Minibinder substitutions against 2-(5''-triphosphoribosyl)-3'-dephosphocoenzyme-A synthase

The target is 2-(5''-triphosphoribosyl)-3'-dephosphocoenzyme-A synthase from Pseudomonadota.

Target sequence: MGSAQQVANTAGELAKLPDDAAPKVFSKGLCATHRYRVPGAREEAQQAFPHVMQRALPQLRLSRLNGSSEAQARLDALMAIMTSLTDTCVLSRAGLKGLDAMQDGARAVLNAGGTAHPAGQLALAALDRQMLALNASPGGAADLLAATLFLDRIESPYFKH

Starting binder sequence: MSRAQAAVIIAAVMLFIVGLSDAIAEGEVSKEERKEYEKKIKELKYKLPKKYQKKVEKNIDKISNLNLDTEEGIDSFVDILEEIIS

Predicted starting complex, target first:
Amino acid sequence: MGSAQQVANTAGELAKLPDDAAPKVFSKGLCATHRYRVPGAREEAQQAFPHVMQRALPQLRLSRLNGSSEAQARLDALMAIMTSLTDTCVLSRAGLKGLDAMQDGARAVLNAGGTAHPAGQLALAALDRQMLALNASPGGAADLLAATLFLDRIESPYFKH
Amino acid sequence: MSRAQAAVIIAAVMLFIVGLSDAIAEGEVSKEERKEYEKKIKELKYKLPKKYQKKVEKNIDKISNLNLDTEEGIDSFVDILEEIIS
Repeated sequence: MGSAQQVANTAGELAKLPDDAAPKVFSKGLCATHRYRVPGAREEAQQAFPHVMQRALPQLRLSRLNGSSEAQARLDALMAIMTSLTDTCVLSRAGLKGLDAMQDGARAVLNAGGTAHPAGQLALAALDRQMLALNASPGGAADLLAATLFLDRIESPYFKH
Repeated sequence: MSRAQAAVIIAAVMLFIVGLSDAIAEGEVSKEERKEYEKKIKELKYKLPKKYQKKVEKNIDKISNLNLDTEEGIDSFVDILEEIIS
């Protein structure tokens, strides 16, 4: 009865457990990277991995079903995360303007049919140029893609141990 | 604890480790903040059965050096976590 959704729900419940060892001194450095109060990997787990479960996994599987290569399907899943994630790495480097550019650019890729489609490839190239110009990397989205691929693999019939 | 539940905790711990390692490398965390976050990572790890705790500890250095902005880094992350849960 295990599923990726059931697994993500468990993580969200565990992340919500009380922290009896409350921080006595708070980091200004880590606060500065989260100055816009955006979700990080810990906060994503507290919400039961919504970008993984509701966005990335469905997109990954849909792209494969539609004939995309694995590389294309992974890029499409990454775009799905980027459409709505409040990526702390992007915010720390490029502010809200950079975040909007990331989310809008990712949406344009998927609206053009994904990275298996020529229009999607052009949109991806445009997004890549824009992110480079903003000196921004979607590290939070990449982290969640890694979690997506791991959780996808543990549901695979080839994962036996 | 089920293997699926353990996998979720392992993923959360390892993502937290990668994120902290990135923040340290960019000078975004003090030594005091680092110790506080290392304590929280340890507390989450201790929720795992001991066999998984040992495997997580054995792989912390490898995980800390991964670049999840690259396909190679993501593939290594998945392979390492799969080995831990195996």

All structures and binding effects described here are predicted by computation, and none is measured.

1. Q: Is changing the binder's Glu71 to Phe predicted to make it less effective at binding? A: Yes, far less effective. On helix 4, Glu71 only grazes target Arg74, whereas Phe lies against target Ala71, Arg74, Leu75 and Leu145. The binder shifts, however, and its Leu68 leaves target Asp143 and Ala146, so fitting the ring probably costs more valuable packing. The starting design remains the template, the best design so far, on which each round builds and against which it is judged.

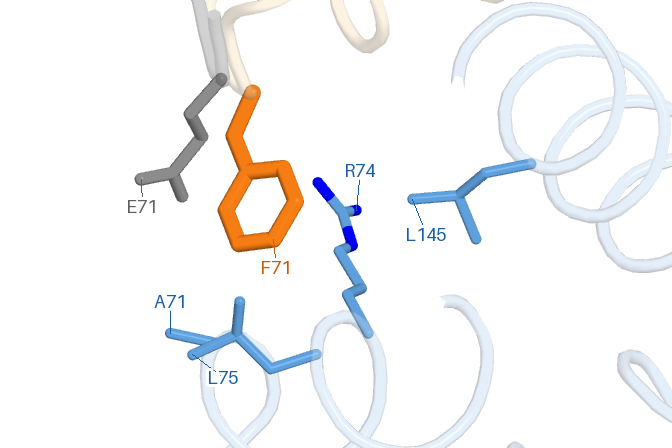
Binder Glu71 to Phe, with the old side chain in gray, the new one in orange, and target Ala71, Arg74, Leu75 and Leu145 in blue. These views use one predicted model apiece and draw its polar contacts as dashes; the discussion ignores those that don't recur across predictions.

2. Q: Is the variant with Ala7 to Met and Tyr37 to Leu predicted to bind worse than the template? A: Yes, it is worse. On helix 1, Ala7 fits against target Phe150 and Ile154, while Met meets target Gln6 and Val7 in a shifted pose. On helix 2, Leu37 gives up the tyrosine's contact with target Leu30. Binder Arg3 also loses target Phe159. Either substitution could be responsible, and neither is kept.

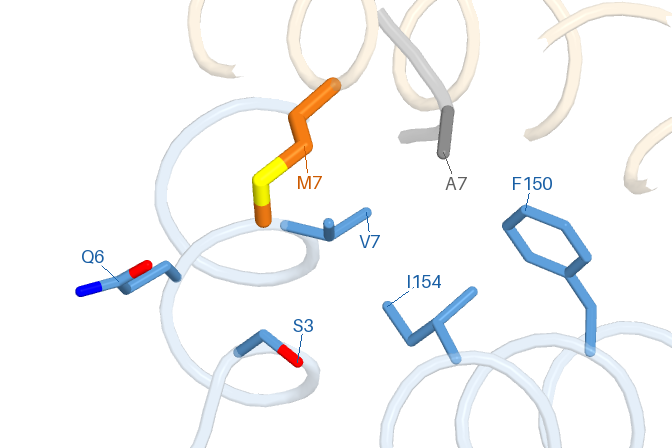
Binder Ala7 to Met, with target Gln6, Val7, Phe150 and Ile154.

3. Q: What does Leu15 to Asp do to the binder's predicted affinity? A: It lowers it sharply. Leu15, on helix 1, rests against target Asp143, and the variant cannot be placed reliably. Asp removes nonpolar surface and would put one negative charge beside another, a likely source of repulsion. Leu15 stays.

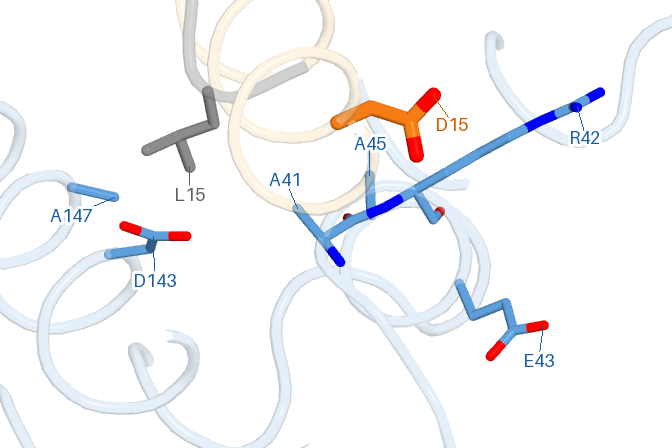
Binder Leu15 to Asp, overlaid on the template's pose, with target Ala41, Arg42, Asp143 and Ala147.

4. Q: Is Ile74 to Met expected to render the binder less effective? A: No, it is about equally effective. On helix 4, Met keeps the isoleucine's contacts with target Leu145 and Ala146 and adds Leu149. Meanwhile the pose moves, and binder helix 1 loses contacts with target Thr10, Ala11 and Leu14. The gain and losses may cancel, and the template keeps Ile74.

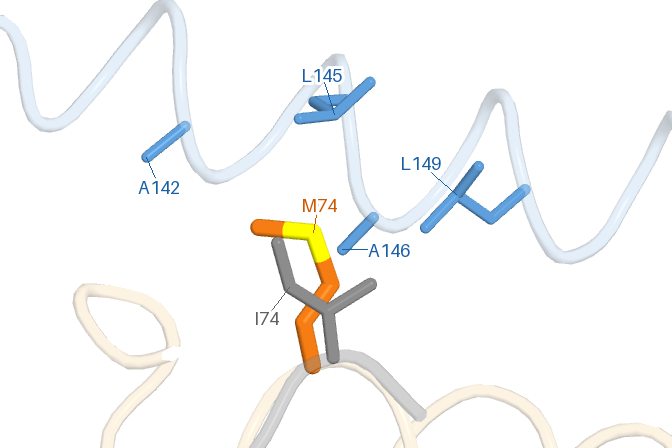
Binder Ile74 to Met, with target Ala142, Leu145, Ala146 and Leu149.

5. Q: Is the Leu81 to Ile variant computed to bind worse than the template? A: Yes, far worse. Leu81, on helix 4, touches target Phe150, but with Ile no dependable binding arrangement emerges. The two side chains are equal in size and both nonpolar, so shape may be the problem: Ile branches next to the backbone and could fit this helical site poorly. The substitution is dropped.

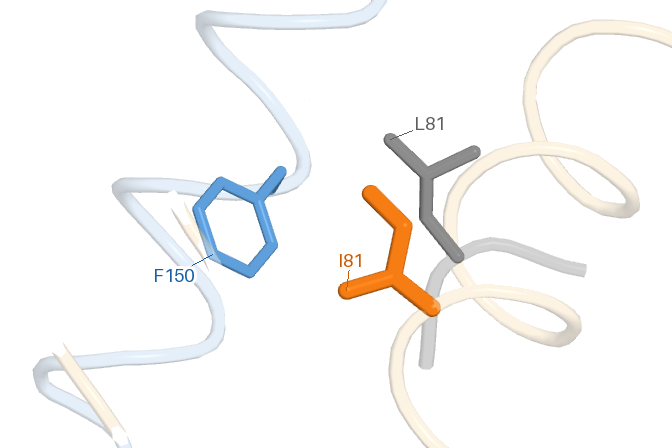
Binder Leu81 to Ile, with target Phe150.

6. Q: What does Val78 to Trp do to modelled affinity? A: It lowers it greatly. Val78, on helix 4, nestles among target Leu149, Phe150 and Arg153. With Trp, the binder's position becomes uncertain. The large ring probably has no room between the closely fitted helices, and Val78 is retained.

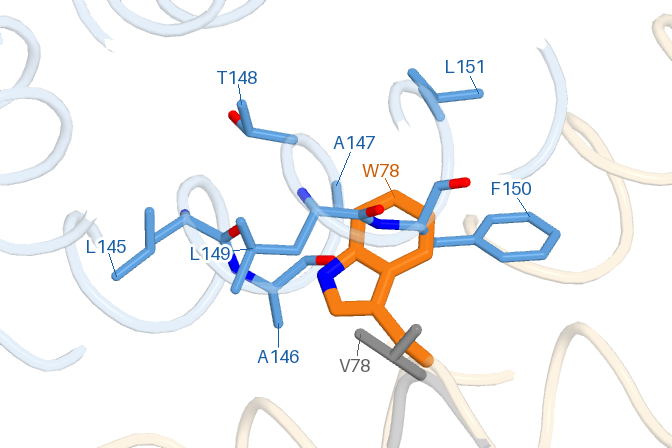
Binder Val78 to Trp, overlaid on the template's pose, with target Ala146, Leu149 and Phe150.

7. Q: Does Val8 to Met render the binder less effective in the predictions? A: No, more effective. Val8, on helix 1, contacts target Val7 and Ala11, while Met reaches target Phe49, Met53 and Leu151. Its longer, flexible side chain seems well suited to this hydrophobic cluster. The backbone of binder Glu28 also gains a hydrogen bond to target Arg35, although binder Arg3 and Ile85 lose target Phe159. This variant becomes the template.

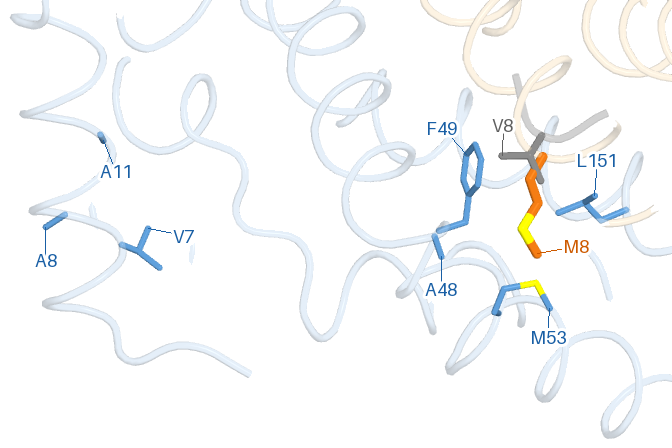
Binder Val8 to Met, with target Val7, Ala11, Phe49, Met53 and Leu151.

8. Q: Is the Arg3 to Asn variant expected to bind worse than the template? A: Yes, it is worse. Near the start of helix 1, Arg3 brushes target Ile154, and Asn makes similarly faint contact with target His161. Farther away, binder Asp22, Glu28 and Tyr37 lose their packing with target His34, Arg35 and Val38, while binder Ile85 regains target Phe159. The distant losses may matter, since the local contacts explain little. Arg3 stays.

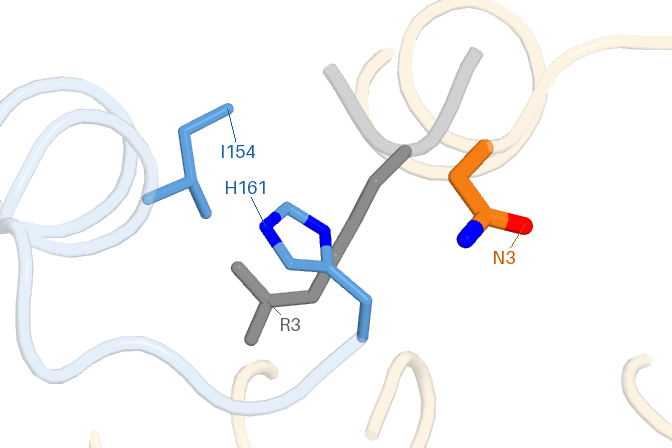
Binder Arg3 to Asn, with target Ile154 and His161.

9. Q: What does Leu68 to Gln do to computed affinity? A: It lowers it steeply. Leu68 reaches from a binder loop to target Asp143 and Ala146, and the Gln variant has no trustworthy placement. A polar amide is probably a poor replacement for leucine against this helix surface, since burying it costs hydrogen bonds to water. The template is unchanged.

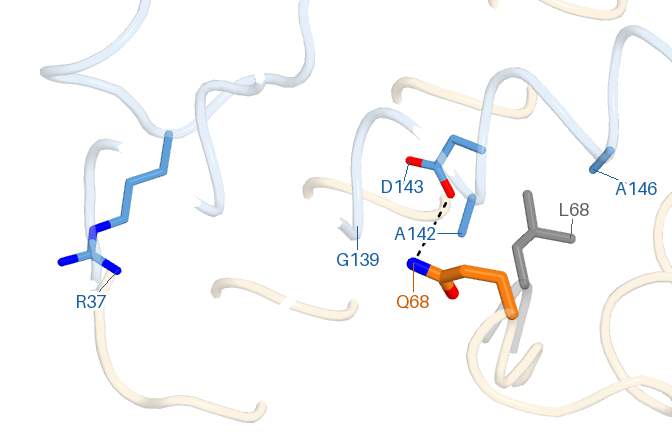
Binder Leu68 to Gln, with target Arg37, Ala142, Asp143 and Ala146.

10. Q: Is Lys40 to Glu predicted to make the binder less effective? A: No, more effective. In the template, Lys40 on helix 2 has no lasting contact with the target. Glu lies against target Arg42 and forms a salt bridge with it. Reversing the charge near this arginine plausibly explains the gain, and Glu40 joins Met8 in the template.

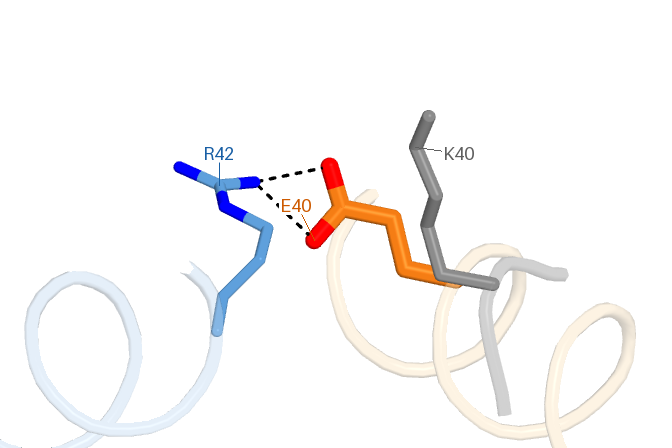
Binder Lys40 to Glu, with target Arg42.

11. Q: Is the Ala7 to Gly variant modelled as a worse binder than the template? A: No, it is roughly equivalent. Ala7 sits against target Phe150, whereas Gly only skims target Phe150, Leu151 and Ile154. Binder Met8 gains contact with target Leu151, and binder Arg3 and Glu82 with target Phe159, perhaps making up for the missing methyl group. Ala7 is kept.

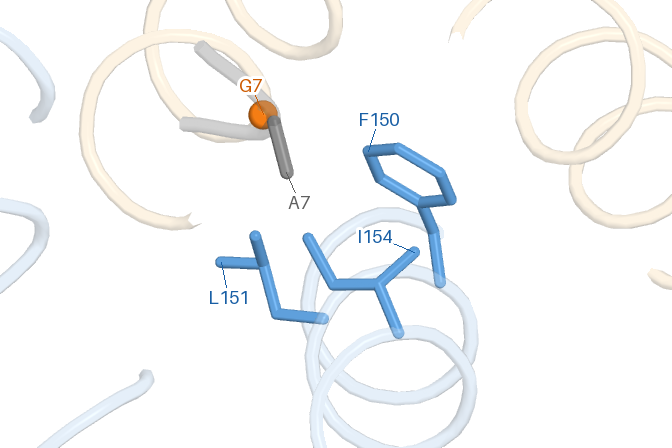
Binder Ala7 to Gly, with target Phe150, Leu151 and Ile154.

12. Q: What do Asp69 to Asn and Leu81 to Gly together do to predicted affinity? A: Nothing meaningful; it holds steady. The neutral Asn loses the loop's salt bridge to target Arg37, and Gly81 hardly reaches target Phe150. As the pose adjusts, binder Ala7, Met8 and Ile10 pick up target Ile154, Leu151 and Phe150, respectively, which may compensate. Tolerance of Gly suggests that the trouble in round 5 lies in isoleucine's shape more than in losing leucine. The pair is not adopted.

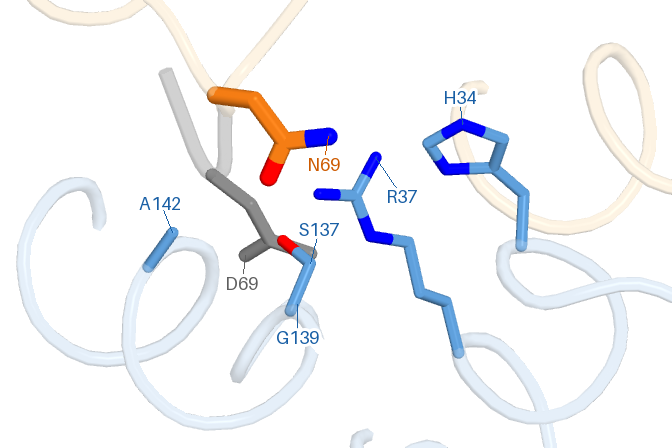
Binder Asp69 to Asn, with target Arg37, Gly139 and Ala142.

13. Q: Are Leu68 to Gln and Glu71 to Ile together expected to render the binder less effective? A: Yes, far less effective. In the template, Leu68 contacts target Ala146 and Glu71 lightly meets target Arg74. The variant cannot be positioned with any certainty. Gln68 alone has a similar effect in round 9, so it is the likely cause, and the effect of Ile71 is unknown. Both are dropped.

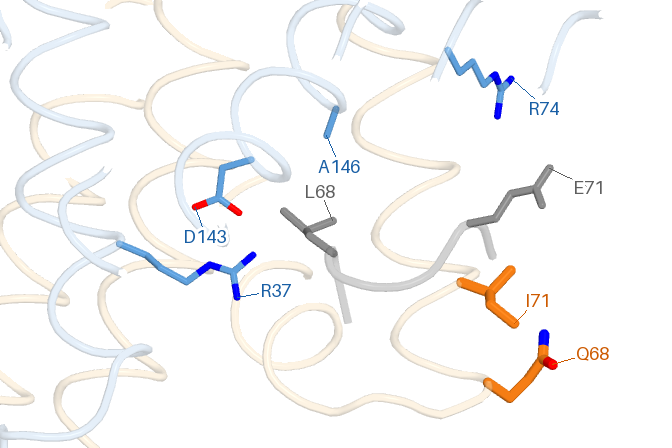
Binder Leu68 to Gln and Glu71 to Ile, overlaid on the template's pose, with target Arg37, Arg74, Asp143 and Ala146.

14. Q: Is the variant with Ala23 to Leu and Leu81 to Gly predicted to bind worse than the template? A: No, it is better. On helix 1, Ala23 scarcely reaches target His34 and Arg35, while Leu settles against that arginine. Gly81 again gives up most contact with target Phe150. In the shifted pose, binder Arg3 and Ala7 gain target Ile154, and binder Met8 gains target Leu151, while some contacts with target His34, Val38 and Phe49 disappear. Leu may add useful nonpolar surface while Gly lets the helices resettle, but neither is tested alone. Both enter the template.

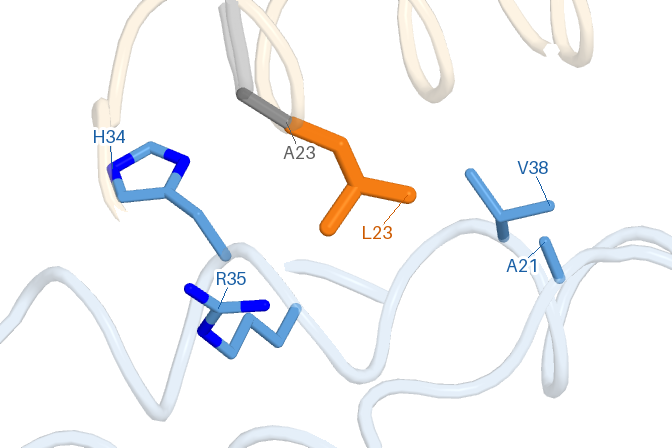
Binder Ala23 to Leu, with the old binder overlaid on the new pose, beside target Ala21, His34, Arg35 and Val38.

15. Q: What does Arg3 to Ile do to expected affinity? A: It leaves it about the same. Ile keeps only a trace of the arginine's contact with target Ile154, which binder Glu82 also loses as the pose moves. In possible compensation, binder Leu23 and Tyr37 gain target His34 and Val38, and binder Glu33 forms a salt bridge with target Arg35. The template keeps Arg3.

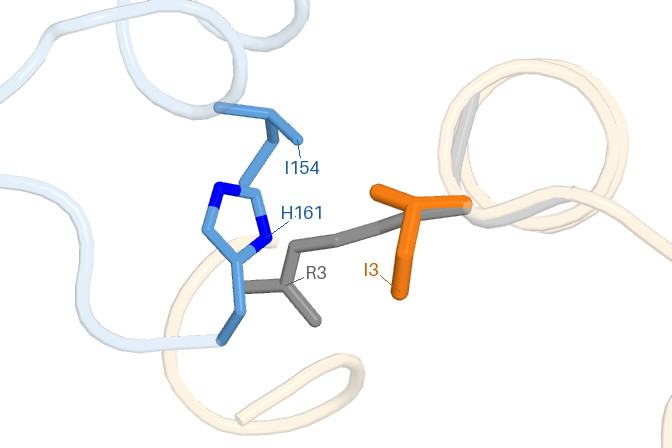
Binder Arg3 to Ile, with target Ile154 and His161.

16. Q: Do Arg3 to Gly and Glu40 to Tyr make the modelled binder less effective? A: No, it is about equally effective. Gly3 loses the contact with target Ile154, as does binder Glu82. In this template Glu40 only grazes target Pro18, so it has no salt bridge to lose, and Tyr lies against target Leu17 and Arg42. The ring's packing may offset the losses, though the effects cannot be separated. Neither substitution is carried forward.

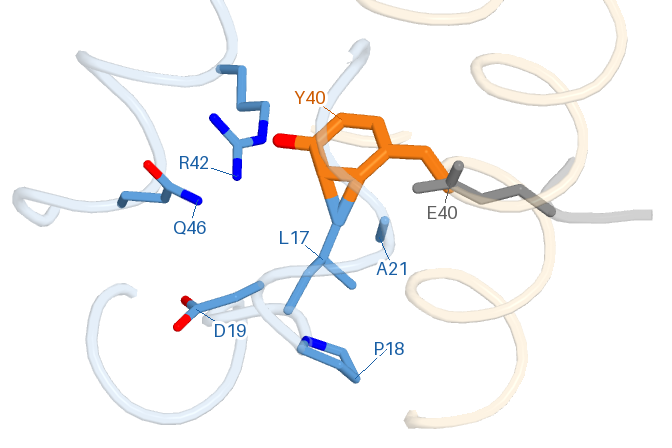
Binder Glu40 to Tyr, with target Leu17, Pro18 and Arg42.

17. Q: Is Ala7 to Gly, made on the current template, computed to worsen binding? A: No, the two designs are roughly equivalent. The alanine's packing with target Phe150 and Ile154 fades to light contact. The binder shifts, its Arg3 gains a hydrogen bond to the backbone of target Ile154, and its Glu82 leaves that residue. As in round 11, the methyl group appears dispensable, but Ala7 stays.

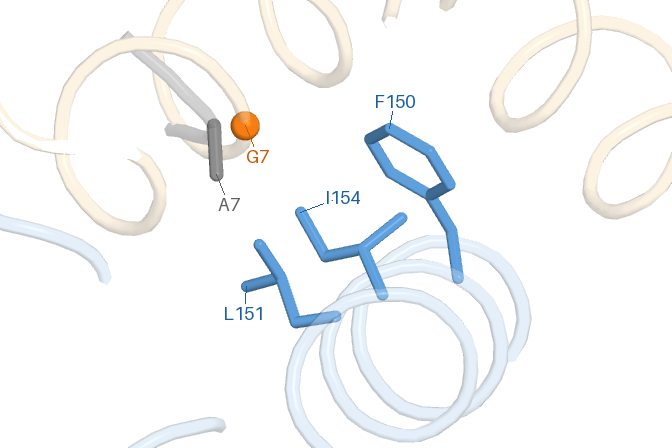
Binder Ala7 to Gly, with target Phe150, Leu151 and Ile154.

18. Q: What does Glu28 to Met do to predicted affinity? A: Nothing meaningful. This loop position trades a salt bridge with target Arg35 for packing against the same residue. With a shift in pose, binder Tyr37 and Glu40 gain contact with target Val38 and Arg42. Arginine has both a charged tip and a nonpolar stem, which may let it accept either partner. Glu28 is retained.

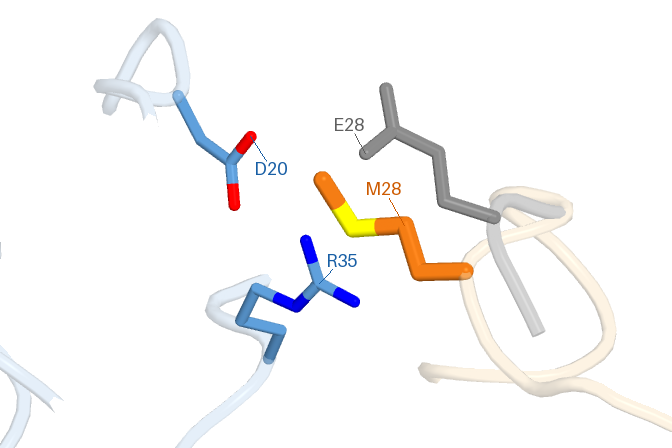
Binder Glu28 to Met, with the old binder overlaid on the new pose, beside target Asp20 and Arg35.

The best design overall is the template from round 14, carrying Val8 to Met, Ala23 to Leu, Lys40 to Glu and Leu81 to Gly. It is predicted to bind far better than the starting design, and its interface is modelled with confidence.

Final binder sequence: MSRAQAAMIIAAVMLFIVGLSDLIAEGEVSKEERKEYEKEIKELKYKLPKKYQKKVEKNIDKISNLNLDTEEGIDSFVDIGEEIIS

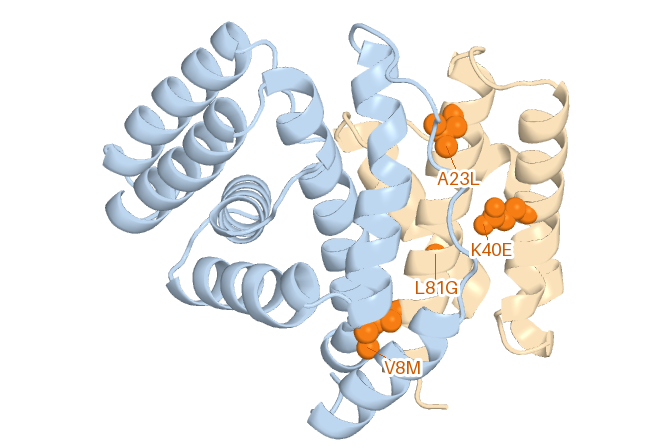
The whole final complex, with the target in pale blue, the binder in pale orange, and side chains that differ from the start as orange spheres.

The predictions favor a binder that fits nonpolar side chains closely against the target helix containing Asp143, Ala146, Phe150 and Ile154. Binder Leu15, Leu68 and Val78 appear central, along with a Met at position 8 that reaches target Phe49, Met53 and Leu151. Binder position 74 accepts Ile or Met, and position 7 accepts the small Ala or Gly. Leu23 and Gly81 are favored as a pair.

Around this core, the predictions favor acidic residues facing the target's arginines. Binder Glu28, Asp69 and Asp75 pair with target Arg35, Arg37 and Arg74, and binder Asp79 and Glu82 with target Arg153, although the bridges from positions 28 and 69 appear replaceable. Glu is preferred to Lys at binder position 40, even though its salt bridge does not persist in the final pose.

On the binder, the predictions argue against Asp at position 15, Gln at 68, large aromatic rings at 71 or 78, Ile at 81, Asn at 3, and Met7 combined with Leu37. They favor added contacts that leave the central packing in place.